# A helical minibinder against a CS domain protein

A phenylalanine on a loop of the target, with a tryptophan close by, marked the site for this 91-residue minibinder. The target was a CS domain-containing protein from the fish group Clupeocephala. All the structures and outcomes here were computed predictions, untested at the bench.

The target sequence: MPPIVRPDDCQPAKTLWFDRKKYITINFLVQKATNVQVDIQDTKMILSCKDDDDNNIYNEIEFYDRVHKNDSREKVYDRTINVLIRKMKDNVAWPRLTKDTAKPAWLSVDFDNWRDWEHEEEDGQAEFEQYMDMLSDMKQKGEPPSMDDLDLDSD

The starting binder: SGEAEEALRKAVAILFKLLKKEIKEMADHHMKDLSPENRKEIEELMQIAYNALKAAAKKYLMSKERVVRVFYRMMDYIYKKVKKLKKEENQ

Predicted structure:
């Protein structure tokens, strides 16, 4: 496959992502995409395509950590390009999609599908929700209650 | 160690400036349809949660990764509350 070349006049697609134990899911919000090229490598990916309005779409993502490029795939749908990325390290939650802590403006977490899957098998979700309920019920901007009782990850 | 503590404080401050931008994006992208009363309530919750996490990060010397994970747990709770409020307002 020839290397993907960034077009001179391009724009990024709005992108939503979420993490699971084995996979990262990335959705590029592109309407009726054509000429779709997706290059998935061990540490990065590139998307190039045209949208419904014939705009040049180009996104480049350097991943937080390494991936298995050969176990990863894309699928093109009417309203999205869905990319499934196999993580090199299973069971390690990615705190961000990108290597850099400063994320691109076009990239956001998919909160409809986001889960704290690392902690689903541990007690503490109810305690966290009770803590958030307590914060929600505060009438004053006083010092918030201590987080000592929450089941947060240790060092 | 004074130098290690100062470096940690600067790193925490930089991280929390980035998290404040995330809070603004939540408000701009998901809360513009809310009534002014409900929007104010959620904005206050986000501020209180932000302050609580900032205090915890300093008190327990939390890693950046742990801070970000707890932050997104808080934002997930808030997002679900926003969705519930939107449904109630549309009834």
């Amino acid at each position: 496959m020839p290397p993907i070349v960034r077009p001179d006049d391009c724009q990024p697609a709005k992108t939503l992502w979420f993490d699971r134990k084995k996979y990262i899911t990335i959705n590029f919000l592109v309407q009726k995409a054509t000429n779709v090229q997706v290059d998935i490598q061990d540490t990065k990916m590139i998307l190039s395509c045209k949208d419904d309005d014939d705009n040049n779409i180009y996104n480049e993502i350097e991943f937080y950590d390494r991936v298995h490029k050969n176990d990863s795939r894309e699928k093109v749908y009417d309203r999205t390009i869905n990319v499934l990325i196999r993580k090199m390290k299973d069971n390690v939650a990615w705190p961000r999609l990108t290597k850099d802590t400063a994320k691109p403006a076009w990239l956001s977490v998919d909160f409809d599908n986001w889960r704290d899957w690392e902690h689903e098998e541990e007690d503490g979700q109810a305690e966290f929700e009770q803590y958030m309920d307590m914060l929600s019920d505060m009438k004053q901007k006083g010092e918030p209650p201590s987080m000592d009782d929450l089941d947060l990850d240790s060092d | 160690s004074g130098e290690a503590e100062e470096a940690l404080r600067k790193a925490v401050a930089i991280l929390f400036k980035l998290l404040k931008k995330e809070i603004k994006e939540m408000a701009d992208h998901h809360m513009k349809d809310l009534s002014p009363e409900n929007r104010k309530e959620i904005e206050e919750l986000m501020q209180i949660a932000y302050n609580a996490l900032k205090a915890a990060a300093k008190k327990y010397l939390m890693s950046k990764e742990r801070v970000v994970r707890v932050f997104y747990r808080m934002m997930d709770y808030i997002y679900k509350k926003v969705k519930k409020l939107k449904k109630e307002e549309n009834q």

Each variant was built on and compared with the best design so far, which we will call the template.

## Helix 3 and the aromatic loop

The first variant changed binder Arg66 to His and Arg73 to Pro, for a large predicted loss. Arg66 had formed a salt bridge with target Asp155, while Arg73 had paired with target Asp116 and rested against Trp114 and Phe128. The model could no longer place the binder reliably. Proline probably disrupted helix 3, though the mutations were not separated.

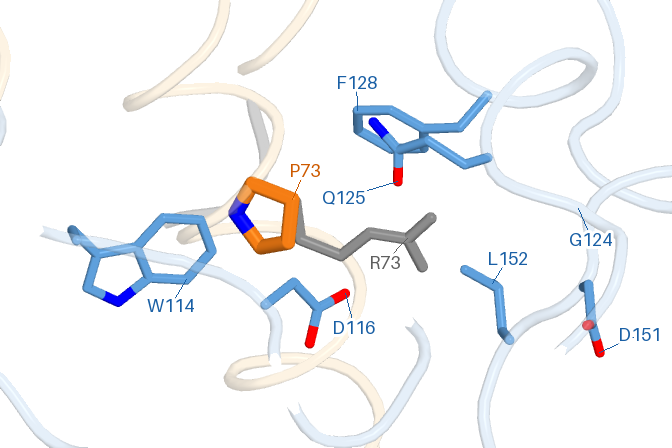
Arg73 to Pro, laid onto the template's pose near target Trp114, Asp116 and Phe128, with the old side chain gray, the new one orange and target residues blue. Dashes in these pictures mark polar contacts in a single prediction; the discussion ignores those that don't recur across predictions.

Next, Met26 to Phe and Asp76 to Phe made the binder far more likely to bind, by the model. Phe26 kept methionine's contact with target Phe111. Asp76 had touched target Trp114, whereas Phe76 reached both Trp114 and Phe111. Aromatic rings plausibly suited this nonpolar patch, especially in place of a carboxylate, but neither mutation could take the credit alone. This variant became the template.

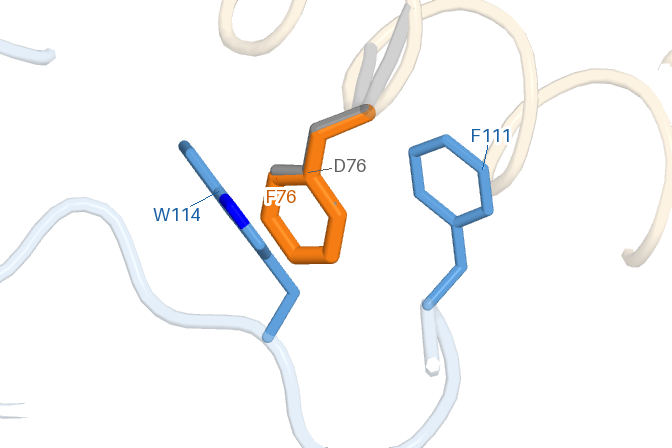
Asp76 to Phe, beside target Phe111 and Trp114.

## Helix 2 and the acidic tail

Ala49 to Gly with Lys59 to Gln was predicted to destabilize the complex greatly. Binder Lys59 had made a salt bridge with target Asp148, which the neutral glutamine only grazed. Position 49 hardly met the target in either form, but glycine may have loosened the helix. The template stayed.

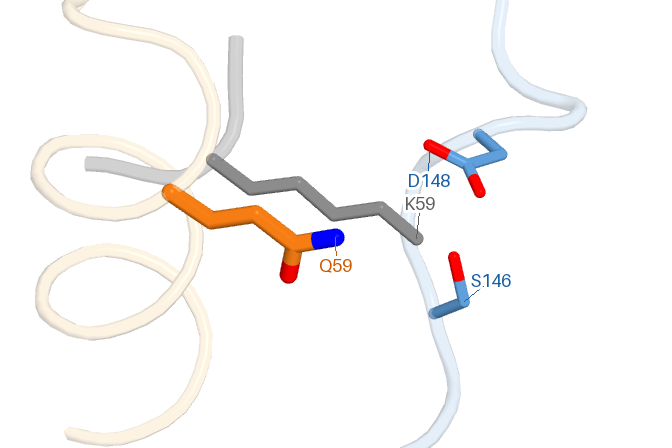
Lys59 to Gln, near target Ser146 and Asp148.

## Around target Phe111

Tyr79 to Leu, on its own, brought a large predicted loss. The binder's tyrosine had lain against target Phe111 and hydrogen-bonded to Asp112; with leucine, no dependable arrangement emerged. The position seemed to need the ring, the hydroxyl or both, and tyrosine remained.

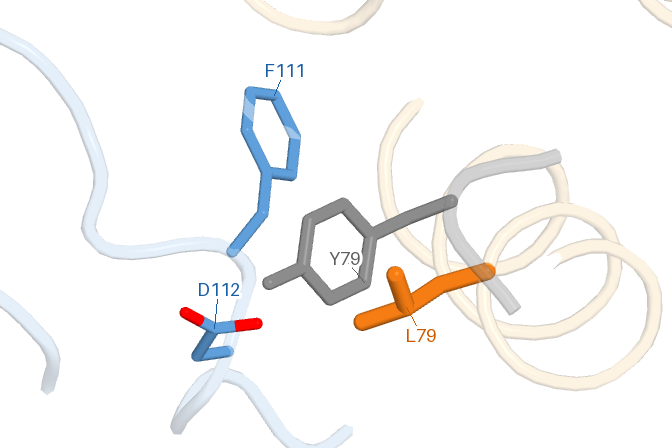
Tyr79 to Leu, beside target Phe111 and Asp112.

On helix 1, Glu22 to Phe, Glu25 to Asp and Phe26 to His were together predicted to be very harmful. Both glutamates had formed salt bridges with target Lys103. Phe22 still touched that lysine but offered no charge, and the shorter Asp25 scarcely reached it. His26 gave up target Phe111 and merely brushed Ser108 and Val109. Any of these losses could have contributed, and none of the mutations was kept.

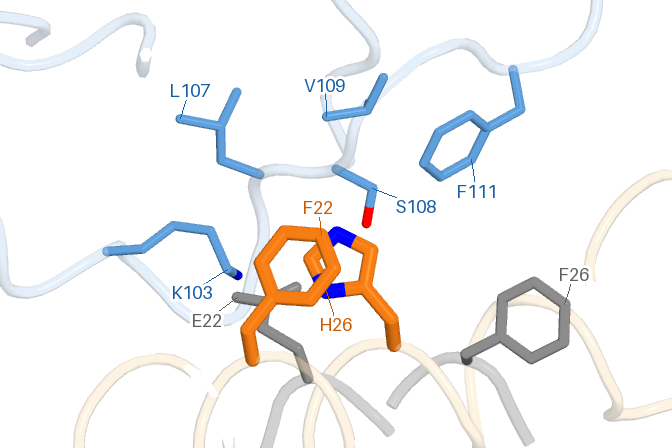
Phe26 to His and Glu22 to Phe, with target Lys103, Val109 and Phe111.

With Met75 to Gln and Lys80 to Arg, the binder was less likely to bind, by the model. Position 75 still met target Phe111, and position 80 still paired with target Glu129, so these contacts explained little, although binder Ala52 lost target Leu135. Perhaps a polar amide was a poorer neighbour for the phenyl ring. The template was unchanged.

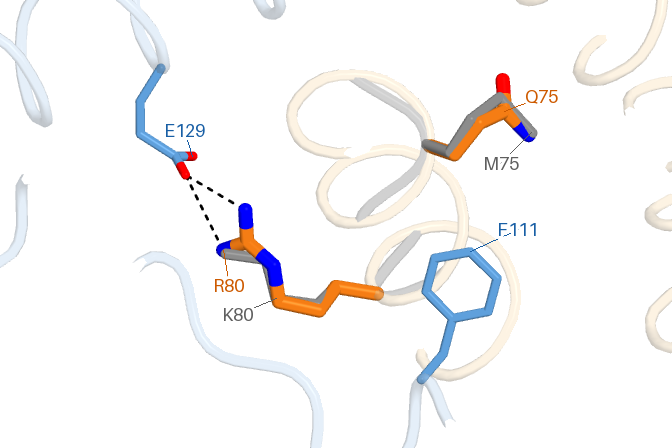
Met75 to Gln and Lys80 to Arg, with target Phe111 and Glu129.

## Between target Asp116 and Phe128

Arg66 to Lys, Val70 to Ile and Arg73 to Lys produced a large predicted loss and were dropped. Lys73 preserved the salt bridge to target Asp116 but lacked arginine's contact with His119. Position 70 exchanged target Phe128 for Leu152, which binder Lys66 also touched, and several contacts disappeared elsewhere. Conserving charge and hydrophobicity was apparently insufficient without the same shapes.

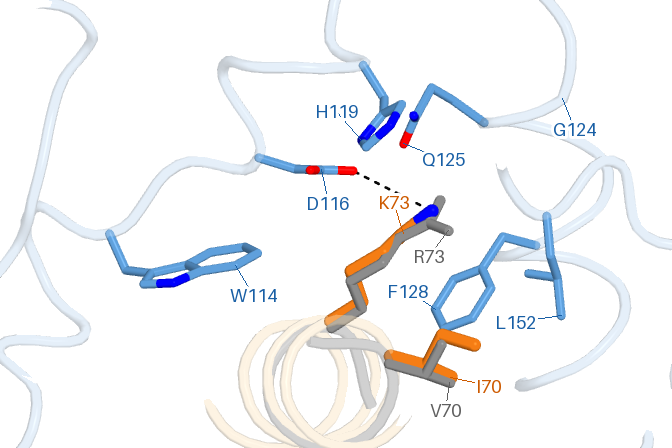
Arg73 to Lys and Val70 to Ile, among target Asp116, His119, Phe128 and Leu152.

Combining Ala52 to Glu, Arg73 to Lys and Phe76 to Gly was predicted to destabilize the complex severely, and the template stood. No trustworthy placement remained, leaving only the old contacts as a guide. Glycine removed the ring that had covered target Phe111 and Trp114, while glutamate put a charge where alanine had fitted against target Leu135 and Pro144.

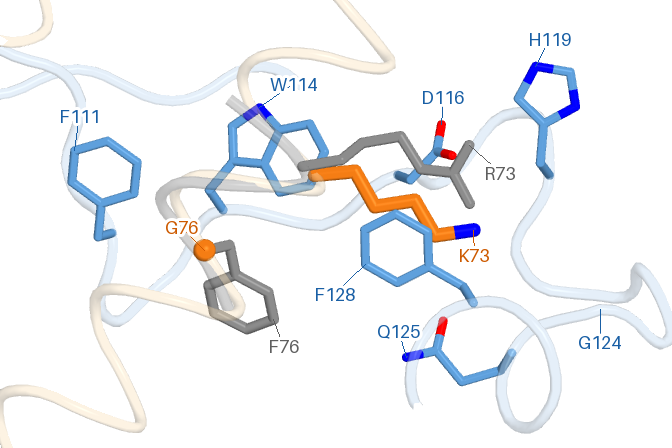
Arg73 to Lys and Phe76 to Gly, near target Phe111, Trp114 and Asp116.

## The rim of the interface

His29 to Asp was predicted to be harmless, with no clear gain, and was not adopted. The binder's histidine had only skimmed target Ser108, and aspartate just skimmed target Ser108 and Lys14. So marginal a position presumably had little to win or lose.

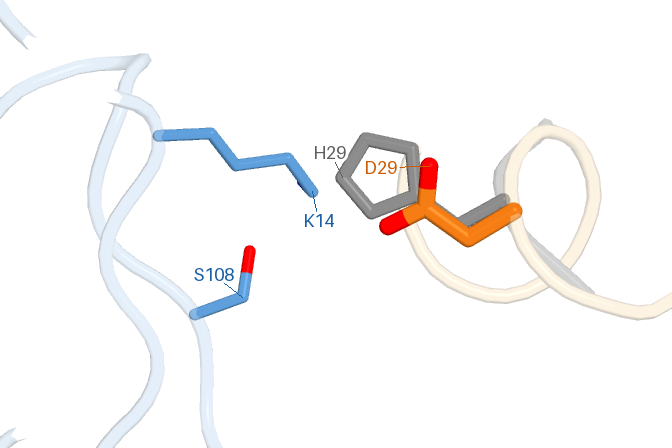
His29 to Asp, near target Lys14 and Ser108.

His29 to Asp then returned alongside Lys64 to Val and Arg66 to Lys, giving a predicted gain. Arg66 had rested on target Asp153 and Ser154; lysine instead met target Leu152 and hydrogen-bonded to the backbone of Asp151. Binder position 64 had no lasting contact before or after. Since Asp29 alone had changed little, the benefit probably involved one or both of the others. All three entered the template.

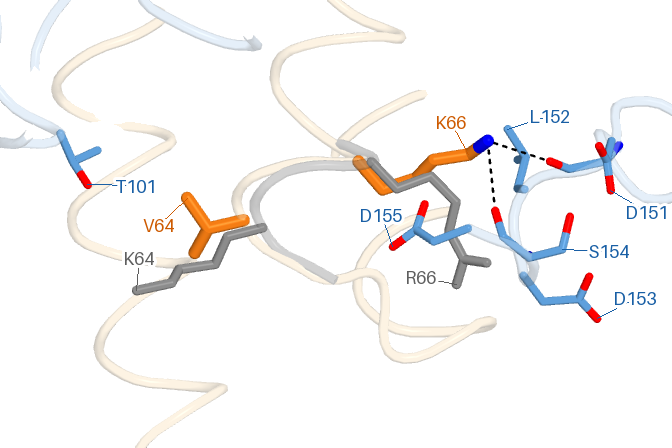
Arg66 to Lys and Lys64 to Val, with target Thr101 and the stretch from Asp151 to Asp155.

The single mutation Val68 to Glu was predicted to stabilize the complex. Valine had touched target Pro95. Glutamate kept that contact and added a salt bridge to neighbouring Arg96, the likely source of the gain. Glu68 was carried forward.

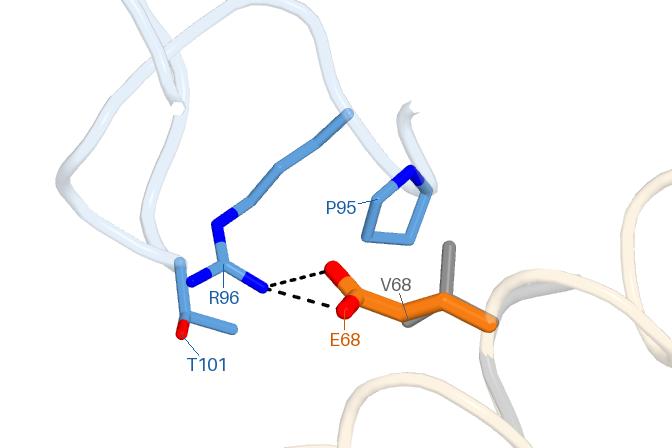
Val68 to Glu, beside target Pro95 and Arg96.

## Target Asp116 and the tail

Lys59 to Ile with Arg73 to Glu left the binder far less likely to bind, by the model. Isoleucine abandoned the salt bridge to target Asp148, and nearby helix 2 contacts went too. Glu73 set a negative charge beside target Asp116, presumably turning attraction into repulsion. Neither was retained.

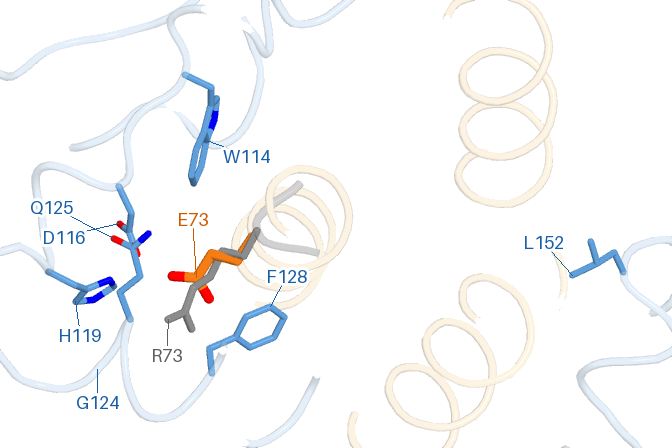
Arg73 to Glu, near target Asp116, His119 and Phe128.

Leu53 to Val, Val70 to Tyr and Arg73 to His gave a large predicted loss. His73 still touched target Asp116, but without a salt bridge, and positions 70 and 73 both lost target Phe128. Val53 lacked leucine's faint contact with target Met147. The whole binder shifted, possibly to accommodate the bulky tyrosine. The template held.

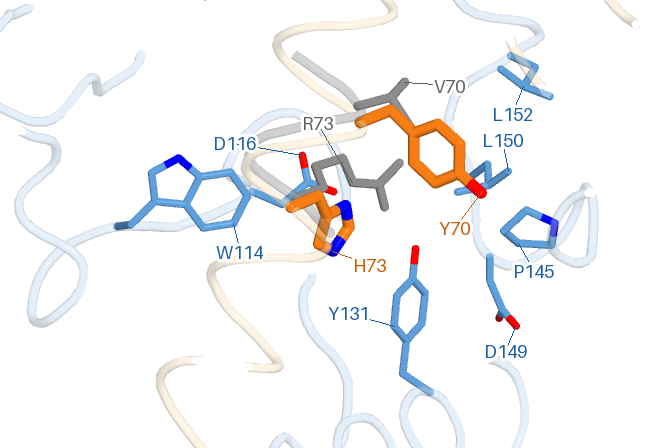
Arg73 to His and Val70 to Tyr, with target Trp114, Asp116 and Leu150.

## The loop around target Arg96

Leu18 to Val, Lys59 to Arg and Glu68 to Asp were predicted to be harmful and were set aside. The salt bridges to target Asp148 and Arg96 survived, but Asp68 packed less against Arg96, and Val18 hardly reached target Thr101 and Ala102. Binder Glu22 also lost its bridge to target Lys103. The shorter side chains may have left a looser fit.

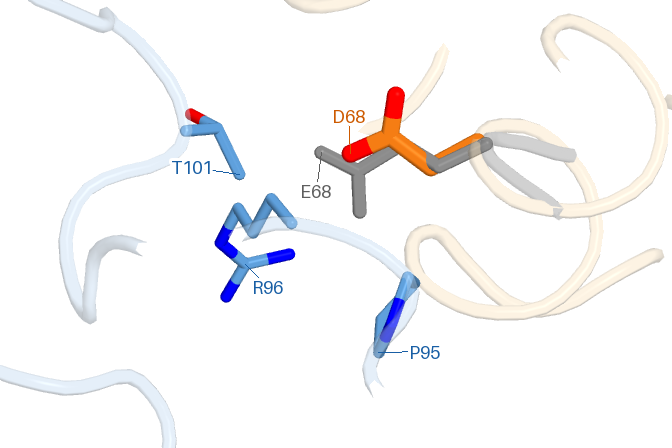
Glu68 to Asp, beside target Pro95, Arg96 and Thr101.

Tyr60 to Trp, Lys66 to His and Glu68 to Tyr amounted to a predicted loss. Trp60 kept a hydrogen bond to target Asp148 but lost Met147, and position 66 moved from target Asp155 to Leu152. Tyr68 traded the salt bridge with target Arg96 for a hydrogen bond to the backbone of Thr101. The new contacts apparently did not repay those lost.

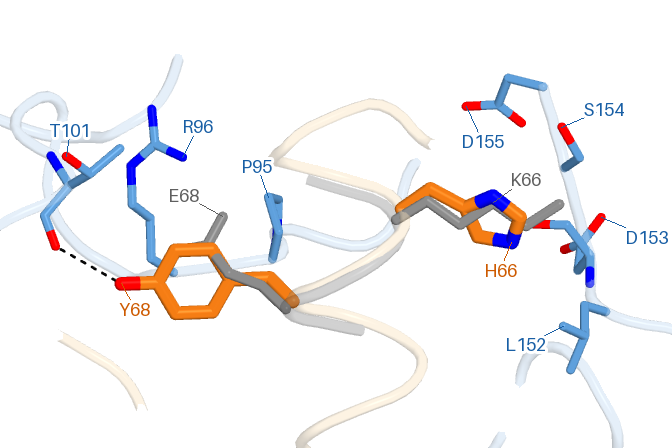
Glu68 to Tyr and Lys66 to His, with target Arg96, Thr101, Leu152 and Asp155.

## The whole interface

The best design was the template that gained Glu68, which also carried Phe26, Asp29, Val64, Lys66 and Phe76. By the model, it was far more likely to bind than the start, and its interface was predicted with confidence.

Its sequence: SGEAEEALRKAVAILFKLLKKEIKEFADDHMKDLSPENRKEIEELMQIAYNALKAAAKKYLMSVEKVERVFYRMMFYIYKKVKKLKKEENQ

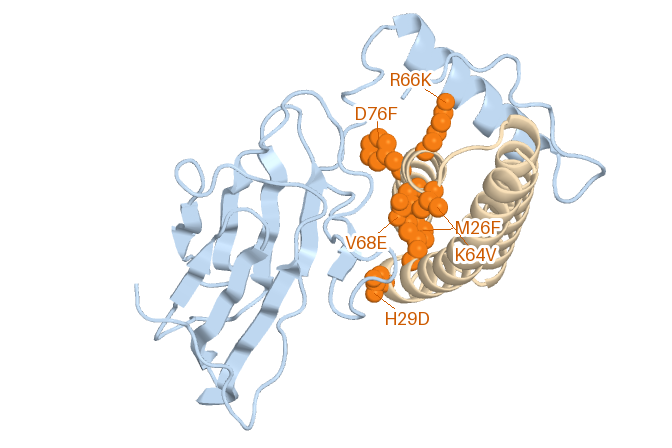
The final complex, with the target pale blue, the binder pale orange and side chains that differ from the start as orange spheres.

What did this target want? The predictions favored aromatic and nonpolar cover for its Phe111 and Trp114 loop, supplied by binder Phe26, Tyr72, Met75, Phe76 and Tyr79, the last also hydrogen-bonding to target Asp112. Around that patch they favored matched charges: binder Arg73 for target Asp116, Lys59 for target Asp148, Glu68 for target Arg96, and Glu22 and Glu25 for target Lys103. Compact Ala52 and Val70 on the binder fitted against target Leu135 and Phe128, respectively.

The predictions disfavored leucine at binder position 79, proline or glycine within the helices, polar replacements against target Phe111, and every variant that replaced Arg73. Most of these preferences were inferred from combined mutations, so those for Tyr79 and Glu68, each isolated by a single change, had the firmest support.